# A nanobody against a Bacillaceae FeS cluster biogenesis protein

The target is an FeS cluster biogenesis domain-containing protein from Bacillaceae.

Target sequence: MKLEISQEAAQWYKEELELQANQSLRLFVRYGGVGGLQPGFSLAVKPEQPKEPLTQTSKEEITFYIEEEDSWYFDGHDLTVKYDASLDEPSFDYNETA

Starting nanobody, numbered sequentially like the target: QVQLQESGGGLVQAGGSLRLSCAASGSGYRVYLTGWYRQAPGKEREFVAGITSRDDIDYADSVKGRFTISRDNDTVYLQMNSLKPEDTAVYYCAAVFISISDSLEYSHYWGQGTQVTVSS

Backbone model:
């Protein structure tokens, strides 16, 4: 599983959450929400230090990561986090792993 | 192998309170996510509240400020205050269980439901 994030999305999170350089932002699975990969679930984000990261990437001096315990949700997919300029918010694109 | 048991439903007057419980058990698995959904007659099942293994909590907008989800070990509670007739529904506990030995092996389970009826 691979995690990618655009510079625009990373900058949005850094500003919106007032993140400092070298902070980590976890993407995690929750019940509820809309637009998730699996029905009834969605992704949320929070500042939190990694414990056992499955995958991570750094952009804008922030580490974005997914924990191993969330791996069941992404089975067979990679995640690209992009910025949706029309909604002025990040969006999540799930792509099948080749 | 894994089980969910809801309890705590009943009949209550508008403005009253109820507390629902969801007890989870399963050898070889741990509870990763727990949540409450509800379904009124003729309506789609809807999300009410959820809690992660790290105590991240989310509520549906319709219940914010009135309902509180909490966890004590493998039992999750939903405290429902200021109940309205519109809260009348069957309430379902749902949970994701993850294998202790393999984080890619998971099960998603629903309880059988508990009826909540709020009279005006």
């Amino acid at each position: 599983m691979k995690l990618e994030i655009s510079q625009e999305a990373a900058q949005w999170y850094k500003e919106e959450l007032e993140l400092q350089a070298n902070q980590s932002l976890r993407l995690f699975v929750r019940y509820g929400g809309v637009g998730g990969l699996q029905p009834g679930f969605s992704l949320a984000v929070k500042p939190e230090q990694p414990k056992e990261p499955l995958t991570q990437t750094s952009k804008e001096e922030i580490t974005f990561y997914i924990e191993e315990e969330d791996s069941w949700y992404f089975d067979g997919h990679d995640l690209t986090v992009k910025y949706d300029a029309s909604l002025d918010e990040p969006s999540f694109d799930y792509n099948e792993t080749a | 192998q894994v089980q969910l048991q809801e309890s705590g439903g009943g009949l209550v007057q508008a403005g009253g309170s109820l507390r629902l419980s969801c007890a989870a058990s399963g050898s070889g698995y741990r509870v990763y996510l727990t949540g409450w959904y509800r379904q009124a007659p003729g309506k789609e099942r809807e999300f009410v509240a959820g809690i992660t293994s790290r105590d991240d909590i989310d509520y549906a907008d319709s219940v914010k400020g009135r309902f509180t989800i909490s966890r004590d070990n493998d039992t999750v509670y939903l405290q429902m205050n200021s109940l309205k007739p519109e809260d009348t529904a069957v309430y379902y506990c749902a949970a994701v269980f993850i294998s202790i030995s393999d984080s890619l092996e998971y099960s998603h389970y629903w309880g059988q439901g508990t009826q909540v009826t709020v009279s005006s």

All structures and binding changes here are predictions, not measurements.

## The aromatic patch and its charged rim

The first variant pairs Leu33Ser in CDR1 with Leu104Phe in CDR3, and is predicted to impair binding. Leu33 lies against the target's Arg30, Tyr31, Phe41 and Trp72, whereas serine reaches only Tyr31. Phe104 meets target Ser71 just as leucine does. Lost hydrophobic contact at 33 is the likelier cause, though the mutations are not tested separately.

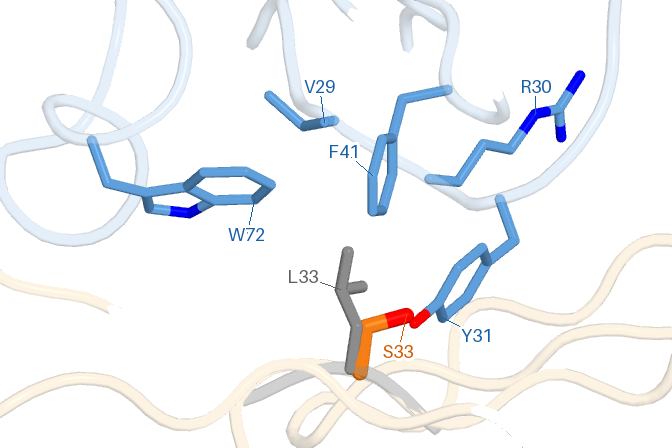
Leu33Ser near target Arg30, Tyr31, Phe41 and Trp72, with the old side chain gray, the new one orange and target residues blue. In every panel, a dashed line is a polar contact in that particular model; the text counts only contacts that most of the models share.

Ser53Arg, in CDR2, underperforms the starting design in silico. Serine grazes the target's Glu69, but arginine forms no salt bridge there, or any lasting contact. The binder's Asp56 also ends up near the like-charged target Glu48, which may add to the cost.

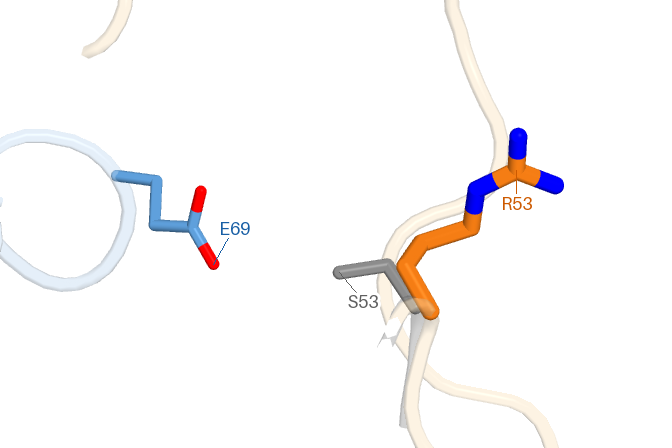
Ser53Arg beside target Glu69.

At the next CDR2 position, Arg54His is predicted to improve binding. Arginine forms salt bridges with the target's Glu48, Glu67 and Glu69, but sits close to its positive Arg26 and Lys51. Histidine trades all this for a hydrogen bond to Glu69, suggesting that repulsion offsets much of the attraction. This variant becomes the incumbent.

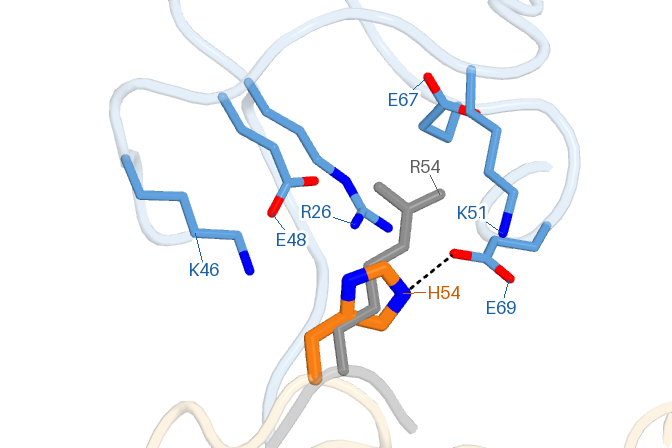
Arg54His among target Arg26, Glu48, Lys51, Glu67 and Glu69.

Thr34Lys, in CDR1, underperforms the incumbent by a wide margin in silico. Both side chains only brush target Tyr31, and the binder's Tyr106 even gains a hydrogen bond to target Gln38. The contacts do not explain the loss.

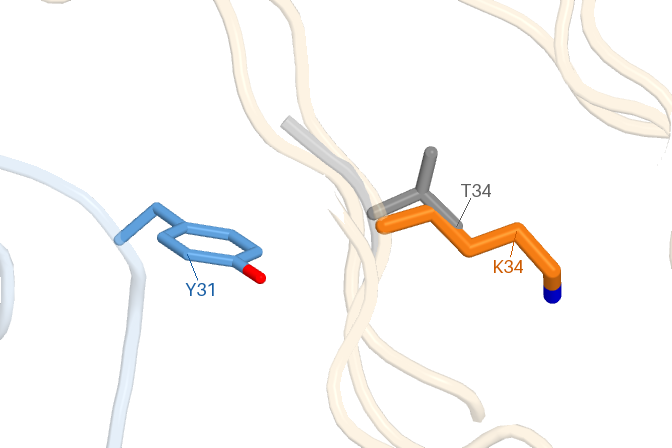
Thr34Lys beside target Tyr31.

Val96Ile, in CDR3, is predicted to impair binding severely. Isoleucine keeps valine's contacts with the target's Phe41 and Trp72, but the binder's Leu33 loses Trp72 and its Tyr32 no longer rests against target Asp70. The extra methyl group may crowd an already filled patch.

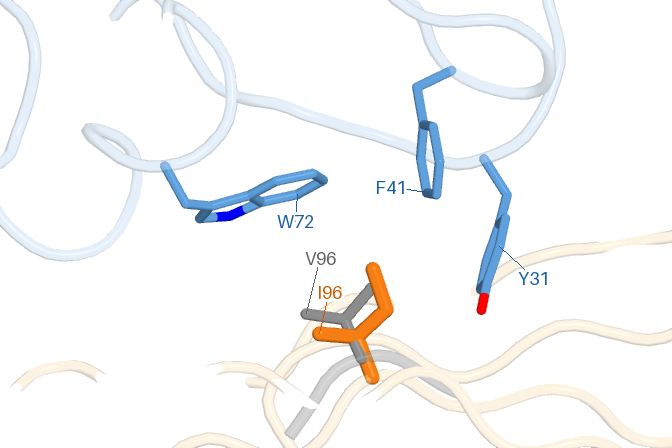
Val96Ile against target Phe41 and Trp72.

## The acidic helix and the CDR2 edge

Together, Tyr32His in CDR1 and Leu104Ser in CDR3 outperform the incumbent in silico. Histidine gives up tyrosine's hydrogen bond to target Arg26, keeps the one to Asp70 and adds one to the Glu69 backbone, still lying against Trp72. Ser104 bonds through its backbone to target Ser71, which leucine by now hardly touches, and the binder's Ser103 gains a bond to the target's Glu68 backbone. Either mutation could improve the polar fit along this helix, and both are carried forward.

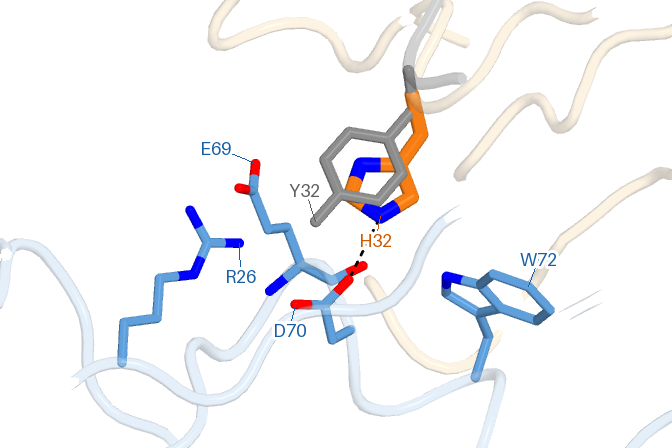
Tyr32His near target Arg26, Glu69, Asp70 and Trp72.

The next variant combines Ser53Asn with the reversion His54Arg and is predicted to improve binding. Asparagine hydrogen-bonds to target Glu69, which serine only grazes. Arg54 recovers its salt bridges and its positive neighbors, while the binder's Arg30 loses its bridge to Glu69. Since arginine earlier trails histidine, Asn53 or the changed background may be what helps, but neither is isolated. This is the new incumbent.

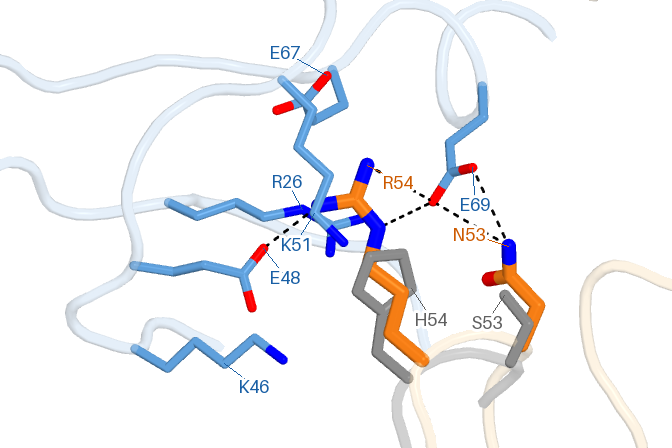
Ser53Asn and His54Arg near target Arg26, Glu48, Glu67 and Glu69.

With Arg54Tyr, predicted binding is greatly impaired. Tyrosine abandons the glutamates to lie against the target's Arg26, Phe28 and Lys46, hydrogen-bonding to Arg26. The binder's His32 loses its bond to the target's Glu69 backbone, and Ser103 loses one to target Glu68. The large ring may shift the nanobody on the helix.

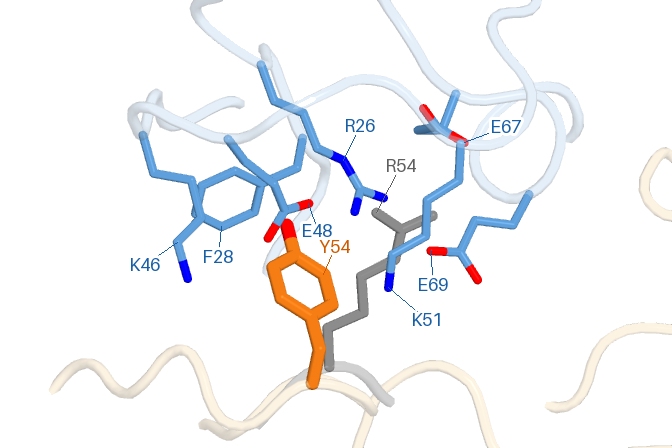
Arg54Tyr near target Arg26, Phe28, Lys46 and Glu69.

Thr52Asp with Asp56Glu, both in CDR2, underperforms badly in silico. Threonine rests on target Phe28, which aspartate scarcely reaches. Glu56 keeps the contact with Phe28 and the salt bridge to target Lys46, but approaches Glu48. His32 again loses its bond to the target backbone. Poorer packing and charge repulsion could both contribute.

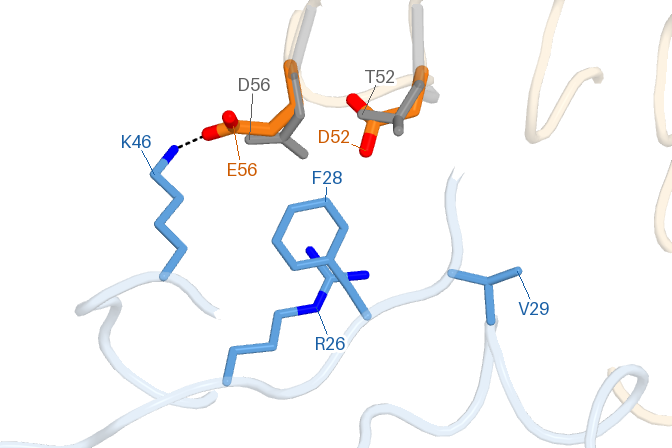
Thr52Asp and Asp56Glu near target Phe28 and Lys46.

The charge reversal Arg54Glu leaves predicted binding about unchanged. Glutamate pairs with the target's Arg26, Lys46 and Lys51, and now has Glu48 and Glu69 as like-charged neighbors. This mixed surface apparently offers either charge both partners and penalties. The incumbent keeps Arg54.

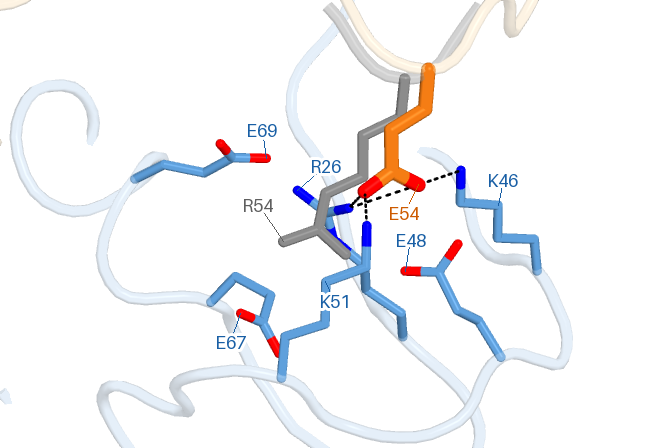
Arg54Glu among target Arg26, Lys46, Glu48, Lys51 and Glu69.

## CDR1 and the aromatic side chains

Leu33Tyr, joined by Tyr106Asn in CDR3, is predicted to impair binding sharply. In the incumbent, Leu33 nestles among the target's Val29, Arg30, Tyr31, Phe41 and Trp72, while Tyr106 covers Trp72 and hydrogen-bonds to Gln38. The variant has no reliable modelled placement, so its contacts are unknown. Overfilling one site and uncovering the other are both plausible.

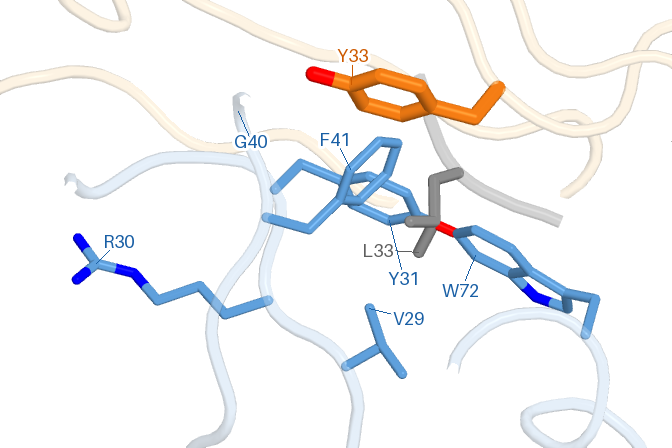
Leu33Tyr near target Val29, Tyr31, Phe41 and Trp72.

Taken alone, the reversion His32Tyr falls far short of the incumbent in silico. Tyrosine regains its hydrogen bond to target Arg26 and keeps Asp70, but lacks histidine's bond to the Glu69 backbone. This isolates a preference for histidine in the present background, perhaps because the smaller ring fits the helix better.

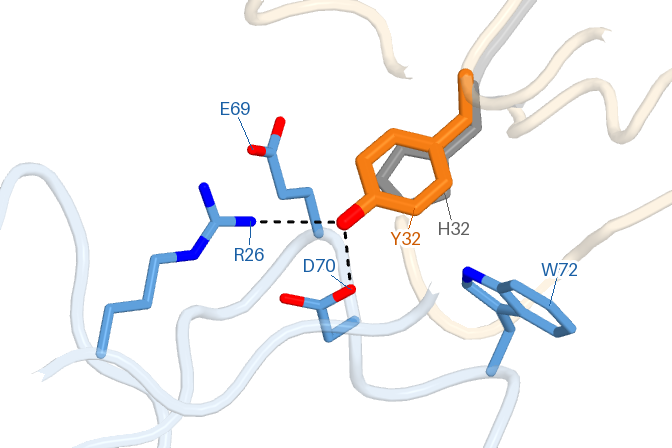
His32Tyr near target Arg26, Glu69, Asp70 and Trp72.

Gly35Ile, at the end of CDR1, brings a large predicted impairment. Glycine only just touches target Tyr31, and with isoleucine no dependable complex emerges. The absence of a side chain may be what leaves room for the target's ring.

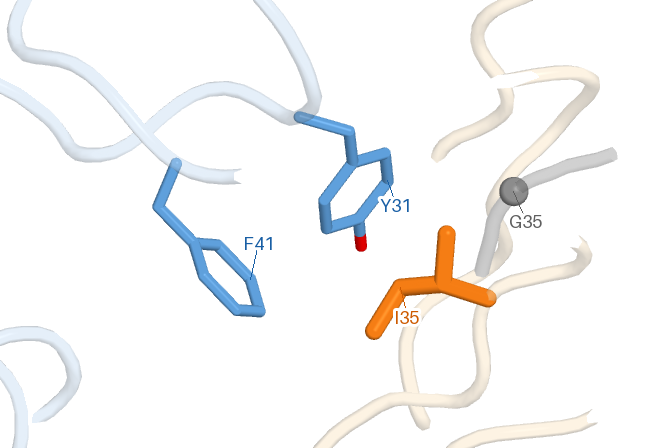
Gly35Ile near target Tyr31 and Phe41.

Leu33Tyr with Val96Leu also underperforms heavily in silico, and its docking is too uncertain to read. Both original residues contact the target's Phe41 and Trp72, and both replacements are larger. Crowding would fit the Val96Ile result, though neither mutation can be blamed alone.

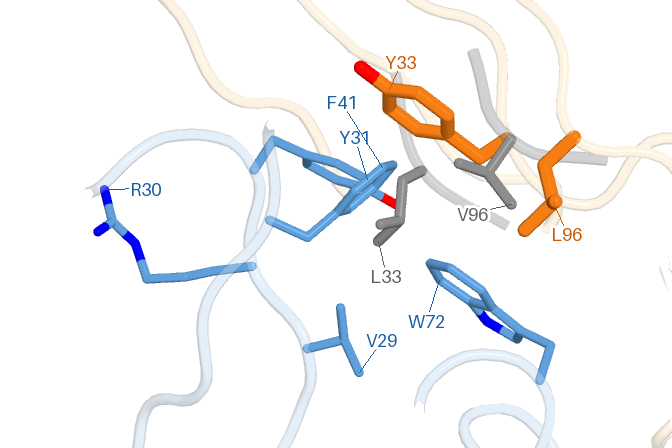
Leu33Tyr and Val96Leu near target Tyr31, Phe41 and Trp72.

His32Lys, with Ala95Val in CDR3, performs about as well as the incumbent in silico. Lysine replaces histidine's hydrogen bonds with salt bridges to the target's Glu69 and Asp70 and keeps Trp72, but comes near the positive Arg26. Position 95 bonds to target Tyr31 through its backbone, which valine preserves. Both seem tolerated, unless their effects cancel, and neither is kept.

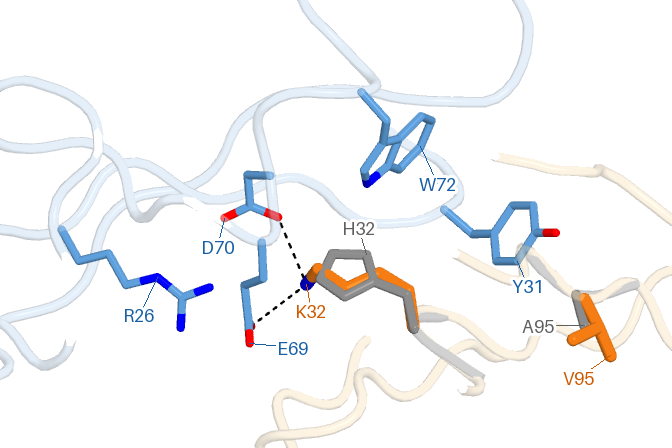
His32Lys and Ala95Val near target Arg26, Tyr31, Glu69 and Asp70.

## CDR3 and the neighboring loops

Asp56Gly in CDR2 and Ser103Arg in CDR3 are together predicted to impair binding greatly. Glycine forfeits the contact with target Phe28 and the salt bridge to Lys46. Arginine leaves serine's hydrogen bonds with the target's Glu68 and Ser71 for a salt bridge to Glu52. The binder's Ile98 and Tyr106 also lose target Glu69 and Gln38, respectively. The new bridge apparently cannot repay these losses.

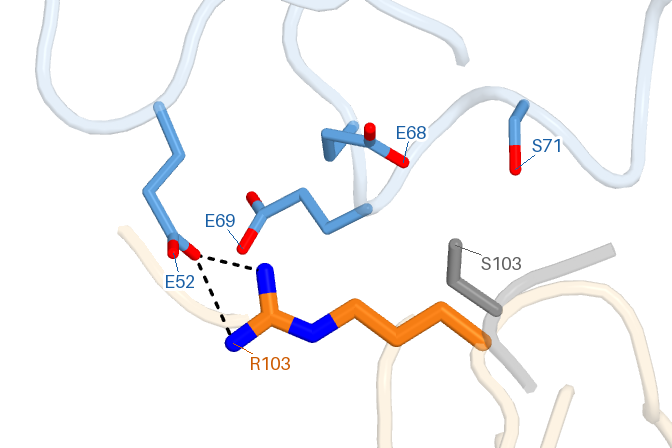
Ser103Arg near target Glu52, Glu68 and Ser71.

Combining Gly35Leu with Ala94Gly in CDR3 gives a variant that underperforms markedly in silico and cannot be docked with confidence. Ala94 ordinarily supports target Tyr31, close to the binder's Gly35. If leucine obstructs that ring, as isoleucine may, removing alanine's methyl group does not compensate.

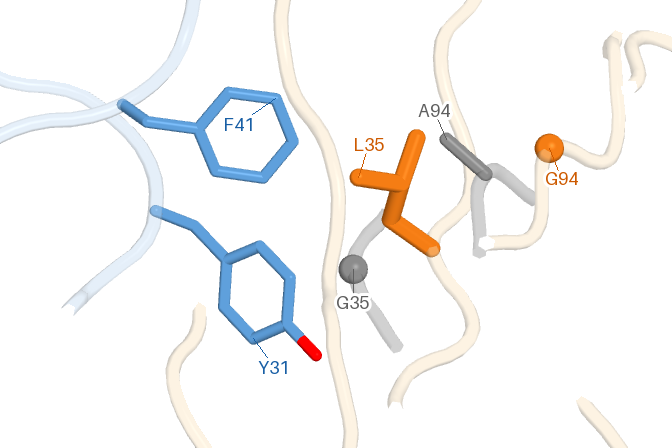
Gly35Leu and Ala94Gly near target Tyr31 and Phe41.

Ser104Thr makes no appreciable difference to predicted binding. Like serine in the incumbent, threonine only skims the target's Ser71 and Trp72, so its added methyl group probably has little to engage. Serine stays.

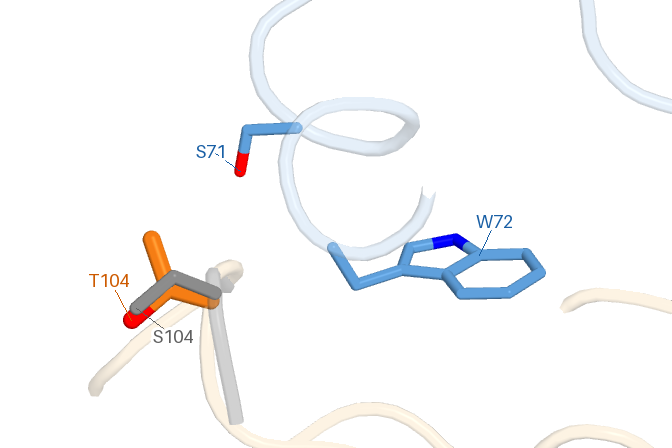
Ser104Thr beside target Ser71 and Trp72.

Thr52Gln with Ala94Thr is predicted to impair binding substantially. Glutamine leaves target Phe28 to hydrogen-bond with Glu69, while the binder's Asn53 loses its own bond to that glutamate. Thr94 keeps the contact with target Tyr31 and adds a hydrogen bond. The new bonds may not offset lost packing on Phe28 or extra bulk beside Tyr31.

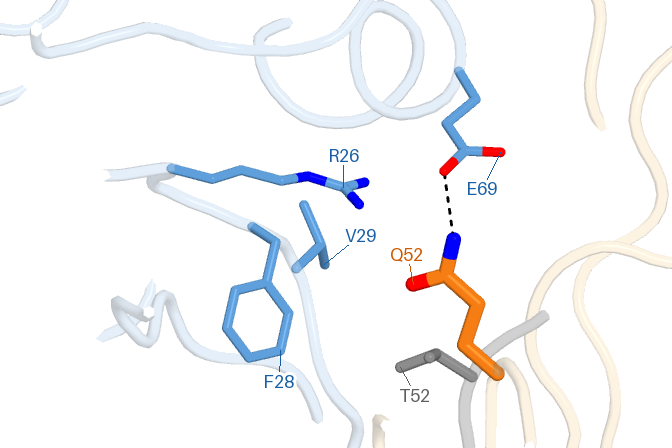
Thr52Gln near target Phe28 and Glu69.

## The interface as a whole

The best design carries Tyr32His, Ser53Asn and Leu104Ser, with position 54 back at arginine. It far outperforms the starting nanobody in silico, and its interface is modelled with confidence.

Final sequence: QVQLQESGGGLVQAGGSLRLSCAASGSGYRVHLTGWYRQAPGKEREFVAGITNRDDIDYADSVKGRFTISRDNDTVYLQMNSLKPEDTAVYYCAAVFISISDSSEYSHYWGQGTQVTVSS

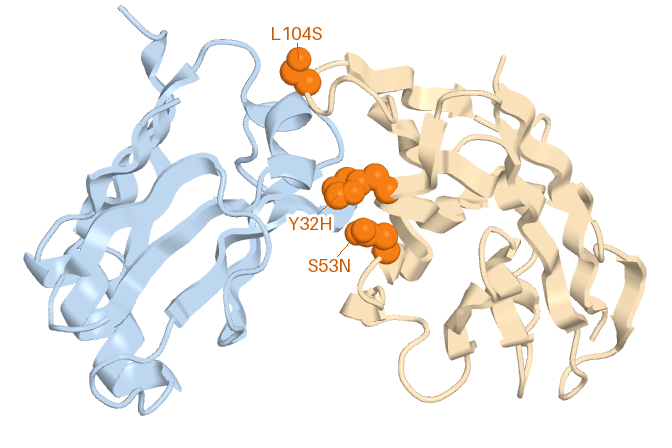
The final complex, with the target pale blue, the binder pale orange and side chains that differ from the start as orange spheres.

The predictions favor a close, modestly sized hydrophobic fit against the target's Tyr31, Phe41 and Trp72. The binder's Leu33 and Val96 supply it, with Gly35 and Ala94 staying small beside Tyr31. Every variant that enlarges one of these positions fares much worse, as does Thr34Lys. The binder's Tyr37, Phe47 and His108 also surround target Tyr31, and Ile98 meets Trp72, but these are untested.

Along the target's helix from Glu68 to Trp72, the predictions favor compact hydrogen-bonding residues: His32, Asn53 and Ser103, with serine or threonine at 104. Histidine over tyrosine at 32 is the clearest preference, and lysine appears tolerated there. The helix's acidity is no general invitation to arginine, since the variants placing it at 53 or 103 underperform.

In CDR2, the predictions favor keeping Thr52 against target Phe28 and Asp56 paired with target Lys46, though the evidence comes from paired mutations. Position 54 faces mixed charges and accepts arginine, glutamate or, in an earlier background, histidine, but not tyrosine. Above all, the predictions argue against adding bulk at the aromatic patch or trading established packing for a new polar contact.